The target was large ribosomal subunit protein uL22, from a bacterium.

Target sequence: MEAQATAKYLRISPSKLMQVIPLIKGKRGDVAENILQMTQKKASYLIHKTLASCFANLRMRSPLSELKDIRIKNIMVGPGPTMKRTIPISRGRANRILKRTAHLTVLIEKV

Starting minibinder: PEWVEFSEGVSYAEKTRRMIRVYERKRDEQREIIAEYEELGLGSPGNEEYMLHKQSLQLILEELEDLNELYEEALQQ

Backbone model:
Amino acid sequence: MEAQATAKYLRISPSKLMQVIPLIKGKRGDVAENILQMTQKKASYLIHKTLASCFANLRMRSPLSELKDIRIKNIMVGPGPTMKRTIPISRGRANRILKRTAHLTVLIEKV
Amino acid sequence: PEWVEFSEGVSYAEKTRRMIRVYERKRDEQREIIAEYEELGLGSPGNEEYMLHKQSLQLILEELEDLNELYEEALQQ
Repeated sequence: MEAQATAKYLRISPSKLMQVIPLIKGKRGDVAENILQMTQKKASYLIHKTLASCFANLRMRSPLSELKDIRIKNIMVGPGPTMKRTIPISRGRANRILKRTAHLTVLIEKV
Repeated sequence: PEWVEFSEGVSYAEKTRRMIRVYERKRDEQREIIAEYEELGLGSPGNEEYMLHKQSLQLILEELEDLNELYEEALQQ
């Protein structure tokens, strides 16, 4: 039994998400959650939220499942569009700056 | 289409290299656009569209630098 969740347009660059992936890929769900919670990075927070969504999707079909019953099967990272931000500058002028974004998919399976 | 999967069977270094190739394509596309602006005489700091393309290129180059660092680290493991 598998479940997945996708988070699109995350305000983070793909490289920062990719830095965290080796720490959790293939890990048991409870181990992965502990790693993500101990890591003080935006990437870890975003991956943790996506994992939580993924696990919630699994529990819809398997309500008694616990994080220790699942493992991280796959993680997919995609480049997102550059997101335009308007920042105010003085004298009533505004400036547009571009920010990197990414897409993230987490796939879990029951052990 | 341009997703990089971190499933079994392919090294993290190879997955990182795949993302590098995605961004190298993006870099080349922006360079081509910027060159067209400059050829037409529209490549000035006062041209907002030109400056947005320059900013986009800068972000791509910064991401490539970060990805290349990850790739080199992966090879040293």

All structures and effects on binding described here were computed, and none has been checked by experiment.

## Step 1: E8F and L67M

Together, E8F and L67M sharply decreased predicted affinity. The binder's loop residue E8 had only grazed target K25, while L67, in its second helix, had packed against target S15 and M18. The variant could not be placed reliably on the target. An exposed aromatic ring or a more flexible side chain at 67 could have been responsible, and the starting design remained the baseline.

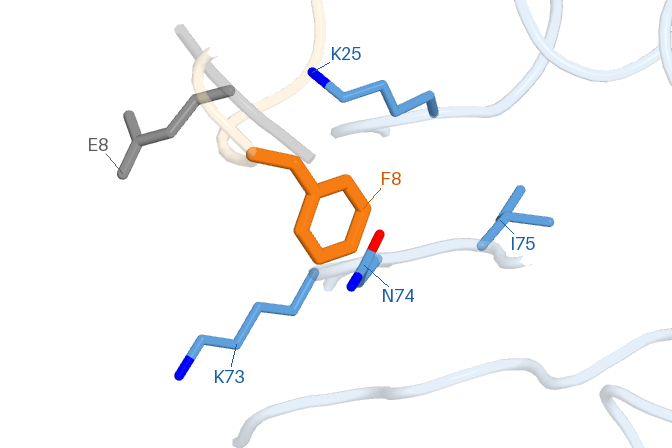
E8F overlaid on the earlier pose near target K25, K73, N74 and I75, with the old side chain gray, the new one orange and target residues blue. Each close-up shows one of several predicted models, with close polar atoms joined by dashes; the description keeps to bonds found in a majority of the models.

## Step 2: M19I

M19I underperformed in silico and was dropped. From the binder's first helix, M19 had reached target M18, V77 and P79, whereas the shorter, branched isoleucine missed P79. Contacts also shifted elsewhere: binder E8 gained a salt bridge to target K73, but binder V4 lost its backbone hydrogen bond to target V77. Methionine's reach and flexibility may have helped keep the neighboring strand seated.

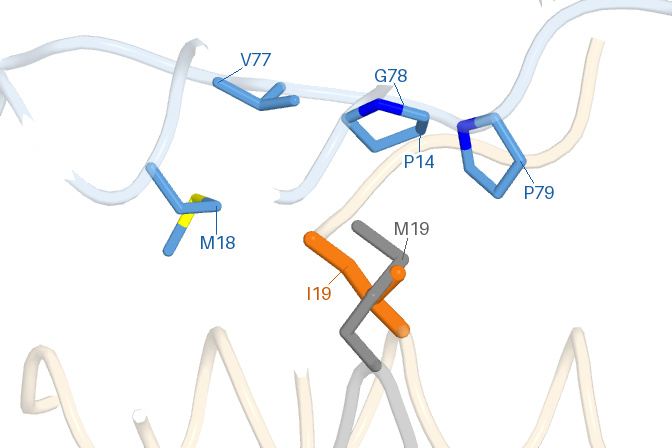
M19I with target P14, M18, V77, G78 and P79.

## Step 3: Q55E

Q55E left predicted affinity about the same, and the baseline stood. Q55, in the binder's second helix, had packed on target L98 and hydrogen-bonded to its backbone. Glutamate, which has a similar shape but lacks the amide donor, kept only the packing. That hydrogen bond apparently contributed little.

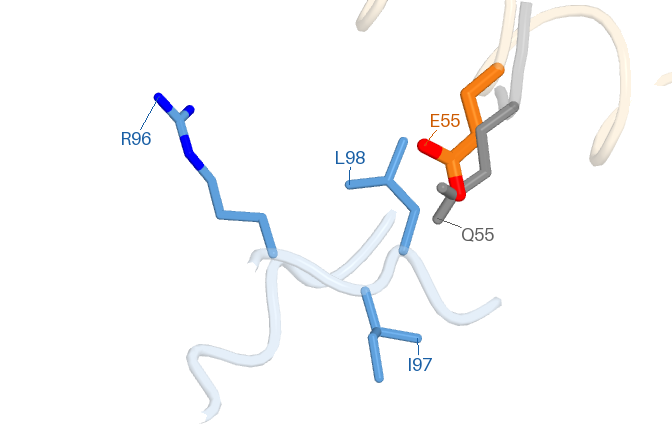
Q55E beside target R96, I97 and L98.

## Step 4: W3H

W3H was predicted to diminish binding severely and was rejected. Near the binder's N terminus, W3 had lain across target strand residues M76, V77, G78, H103, L104 and T105. With histidine, no dependable binding arrangement emerged. Because this mutation came alone, it suggested that the patch needed a broad nonpolar face that a small, polar ring could not supply.

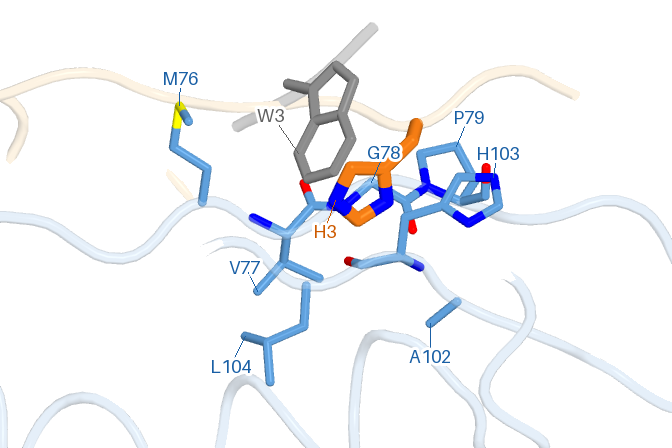
W3H superimposed on the earlier pose, with target M76 to P79 and A102 to L104.

## Step 5: E5R and L70M

The combination of E5R and L70M underperformed badly in silico and was discarded. E5, on the binder's strand, had rested on target M76, and L70, in the second helix, on target M18 and Q19. The variant's position on the target was uncertain. Arginine may have been unwelcome on this basic protein, or methionine may have fitted less snugly than leucine.

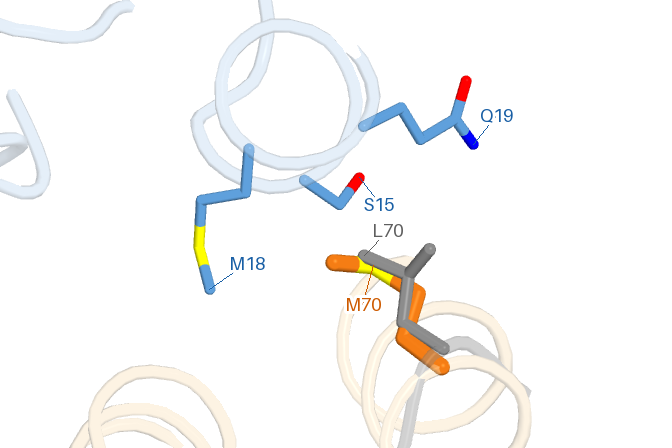
L70M laid onto the earlier pose near target S15, M18 and Q19.

## Step 6: L59I and E63K

Predicted affinity fell steeply with L59I and E63K, so neither was kept. In the binder's second helix, L59 had packed on target L98, K99 and R100. One turn along, E63 had hydrogen-bonded to the side chain and backbone of target S15 and formed a salt bridge with target R100. No convincing complex was obtained. Putting a positive charge next to R100 was a plausible cause, although the altered branching at 59 could also have mattered.

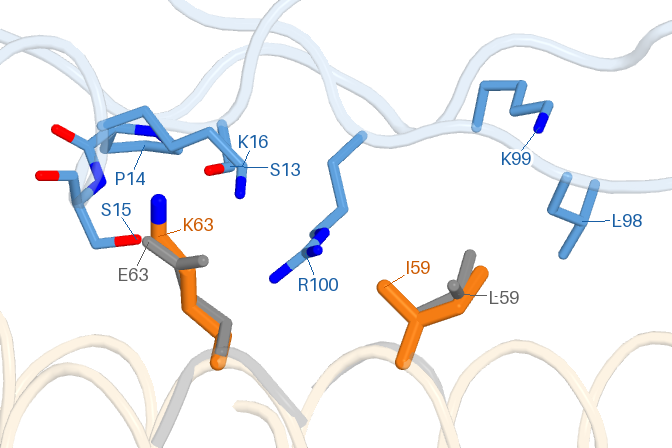
E63K and L59I overlaid on the earlier pose, with target S13 to K16 and L98 to R100.

## Step 7: S7W and L70Y

S7W with L70Y was expected to reduce affinity greatly, and the baseline was unchanged. S7, just past the binder's strand, had made a backbone hydrogen bond to target N74, while L70 had covered target M18 and Q19. The modeling did not settle on a trustworthy pose. Either bulky ring might have crowded its site.

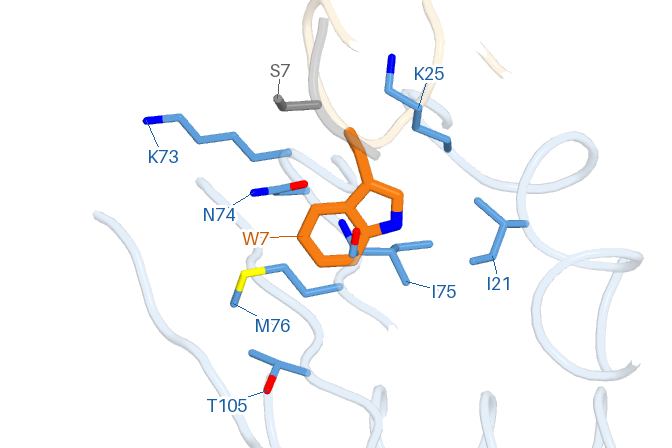
S7W placed on the earlier pose, with nearby target residues including K25, K73, N74 and I75.

## Step 8: E5S

E5S outperformed the baseline in silico and replaced it. Serine preserved the packing on target M76 and added a hydrogen bond to target N74. Here the binder's strand ran alongside a target strand, and a short hydroxyl side chain seemed better suited to the nearby asparagine than a long, charged glutamate.

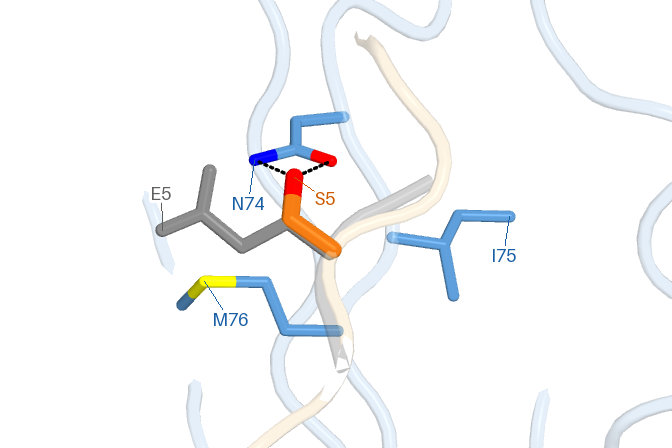
E5S next to target N74, I75 and M76.

## Step 9: K15W and Y23F

K15W and Y23F, both in the binder's first helix, were predicted to boost binding substantially and joined E5S in the baseline. K15 had made no lasting contact, but tryptophan packed against target M18, I21 and V77. F23 kept tyrosine's contacts with target P14 and P79, neither of which had involved a hydrogen bond.

Nearby, binder F6 shifted from target M18 toward P22 and lost a backbone hydrogen bond to target N74. Binder W3 traded target G78 for T6, and binder P1 reached target H103. Covering a hydrophobic patch with W15 was the likeliest source of the gain, but neither mutation was tested alone.

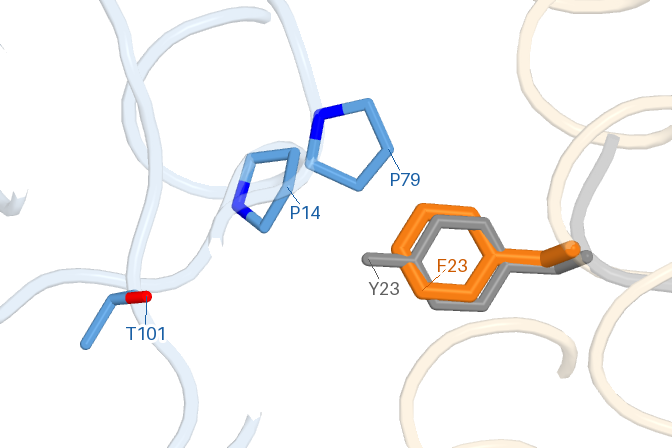
Y23F with target P14, P79 and T101.

## Step 10: S7E and Q76N

S7E and Q76N made no appreciable difference to predicted affinity and were not carried forward. Like S7 in this baseline, binder E7 made backbone hydrogen bonds to target K25 and N74, which plausibly depended little on the side chain. Position 76, at the end of the second helix, stayed clear of the target. Binder M19 picked up target P14 without evident benefit.

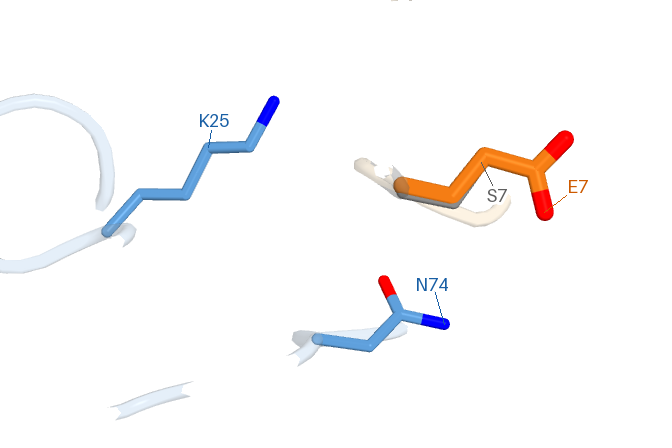
S7E near target K25 and N74.

## Step 11: L59Y and L67R

L59Y plus L67R fell far short of the baseline in silico and was set aside. Binder L59 had packed along target L98 to R100, and binder L67 against target S15 and M18. The variant had no reliable docking arrangement. Tyrosine may have been too large, or arginine may have been poorly accommodated against the nonpolar methionine.

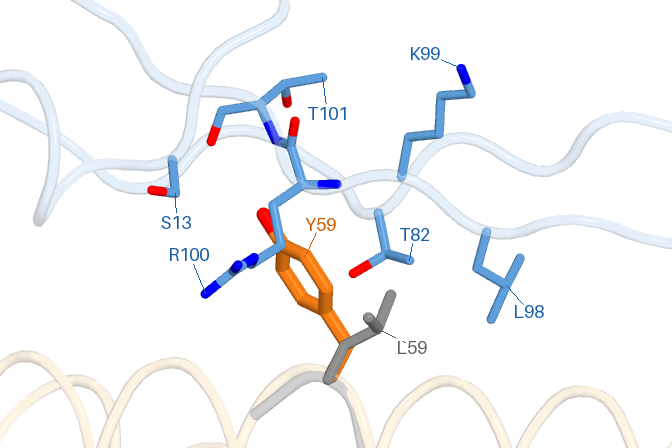
L59Y superimposed on the earlier pose, with target S13, T82 and L98 to T101.

## Step 12: L40R

With L40R, predicted affinity was essentially unchanged, and the baseline stayed. Neither leucine nor arginine at this position in the binder's first helix made persistent contact with the target. Added positive charge thus seemed tolerable away from the interface.

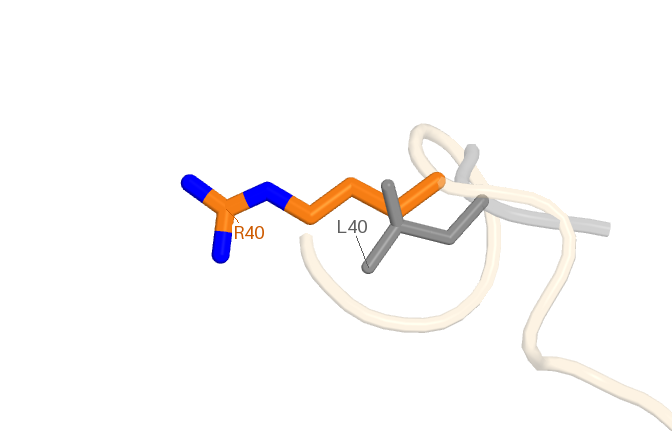
L40R, with no target residue close enough to be drawn.

## Step 13: L70S

L70S caused a large decrease in predicted affinity and was rejected. Binder L70 had packed against target S15, M18 and Q19, whereas serine only brushed Q19. This single mutation pointed to the importance of nonpolar coverage on the target helix. Methionine and tyrosine had also fared poorly here, consistent with a preference for leucine's shape, though both had come with other mutations.

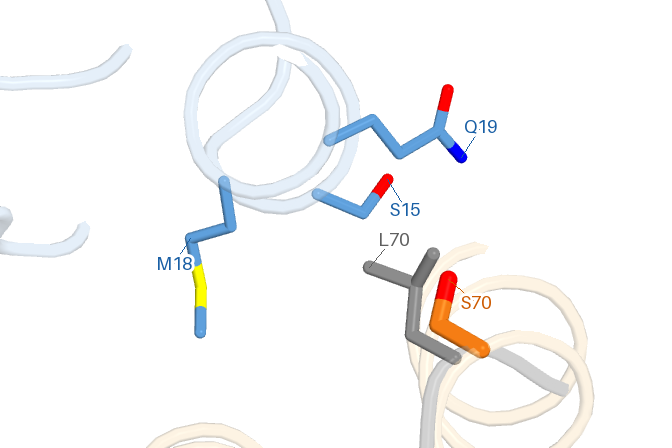
L70S facing target S15, M18 and Q19.

## Step 14: E8R and S56A

Pairing E8R with S56A was expected to reduce affinity markedly, so the baseline was retained. Binder E8 had made only glancing contact with target K25, as had the second helix's S56 with target L98. Even so, the variant could not be positioned with confidence. Those faint contacts did not explain the loss. Removing an acid near basic target residues was one possibility, shared with E8F but never isolated.

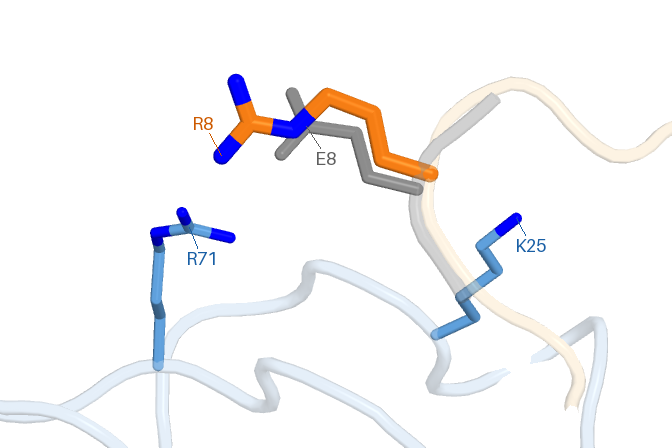
E8R with target K25 and R71.

## Step 15: F6G and L67R

F6G and L67R together were predicted to diminish binding drastically and were dropped. Binder F6 had packed on target I21, P22 and K25 while its backbone paired with target I75, and binder L67 had contacted target S15 and M18. No credible bound structure resulted. Glycine removed the ring and probably loosened the strand, but L67R had also been present in the large loss at step 11, so the blame could not be assigned.

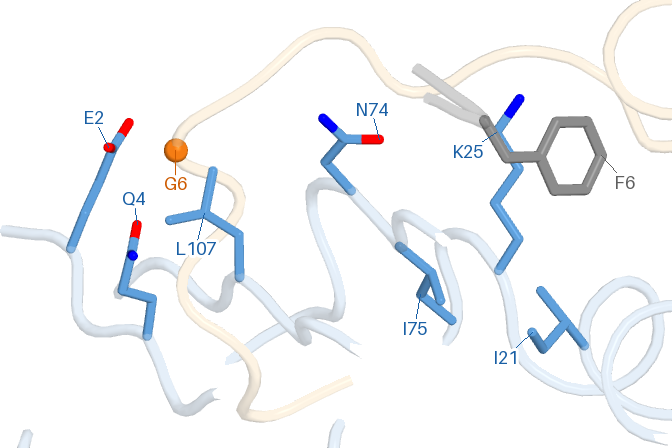
F6G laid onto the earlier pose, with target residues including I21, K25, N74 and I75.

## Step 16: Y37F

Y37F performed on par with the baseline in silico and was not adopted. This position in the binder's first helix had no stable target contact with either ring, so removing the hydroxyl presumably cost the interface nothing.

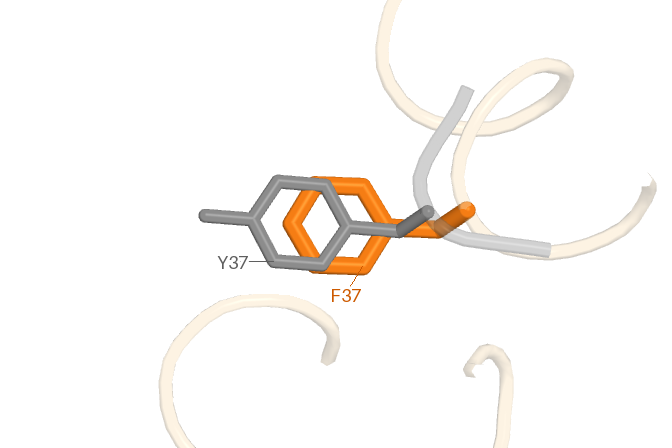
Y37F, with no target residue near enough to show.

## Step 17: W3Y and K26G

W3Y with K26G greatly decreased predicted affinity and was not kept. Binder Y3 retained target M76, V77 and H103 and gained G78, but lost the contacts W3 had made with T6, L104 and T105. In the first helix, G26 gave up lysine's packing on target P79, and binder L70 also lost target M18. The smaller ring's reduced coverage echoed W3H, although glycine could also have contributed by removing a contact and weakening the helix.

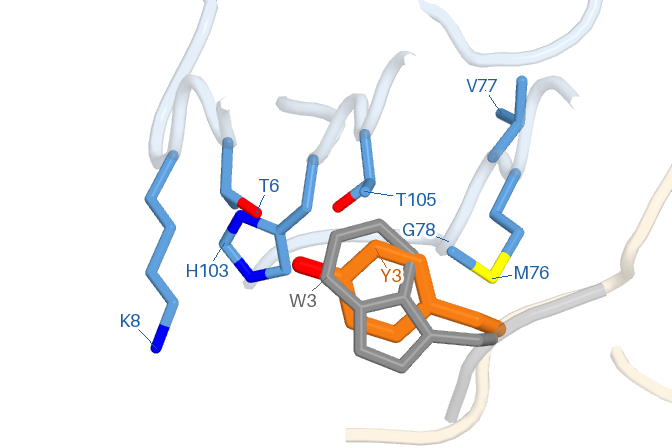
W3Y with target T6, K8, M76, V77, G78, H103 and T105.

## What the predictions favored

The best design was the baseline from step 9, carrying E5S, K15W and Y23F. It had a confidently modeled interface and far outperformed the starting design in silico.

Final minibinder: PEWVSFSEGVSYAEWTRRMIRVFERKRDEQREIIAEYEELGLGSPGNEEYMLHKQSLQLILEELEDLNELYEEALQQ

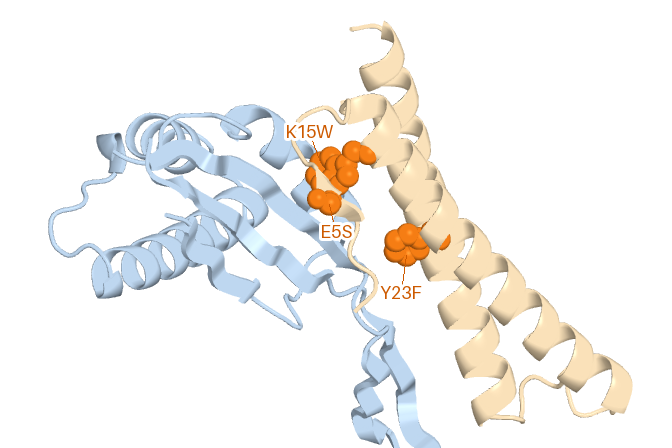
The final complex, with the target pale blue, the binder pale orange and side chains differing from the start shown as orange spheres.

The predictions favored a short binder strand whose V4 and F6 backbones paired with target V77 and I75, with a small polar residue at 5 for target N74. Just before the strand, tryptophan at 3 covered the surface around target M76 and H103.

From the first helix, the preferred design offered large nonpolar side chains: W15 against target M18, I21 and V77, a flexible M19 beside it, and F23 against target P14 and P79. From the second helix, it placed L67 and L70 on the target helix around M18, L59 against target L98 to R100, and the acidic E63 and D66 beside target R100.

The clearest things to avoid, each tested alone, were a small polar residue in place of W3 or L70, and isoleucine at 19. Paired mutations also cautioned, less decisively, against positive charge at 5, 8, 63 or 67 and against stripping the ring from F6. The substitutions tried at 37, 40, 55 and 76, along with glutamate at 7, left predicted binding about where it was.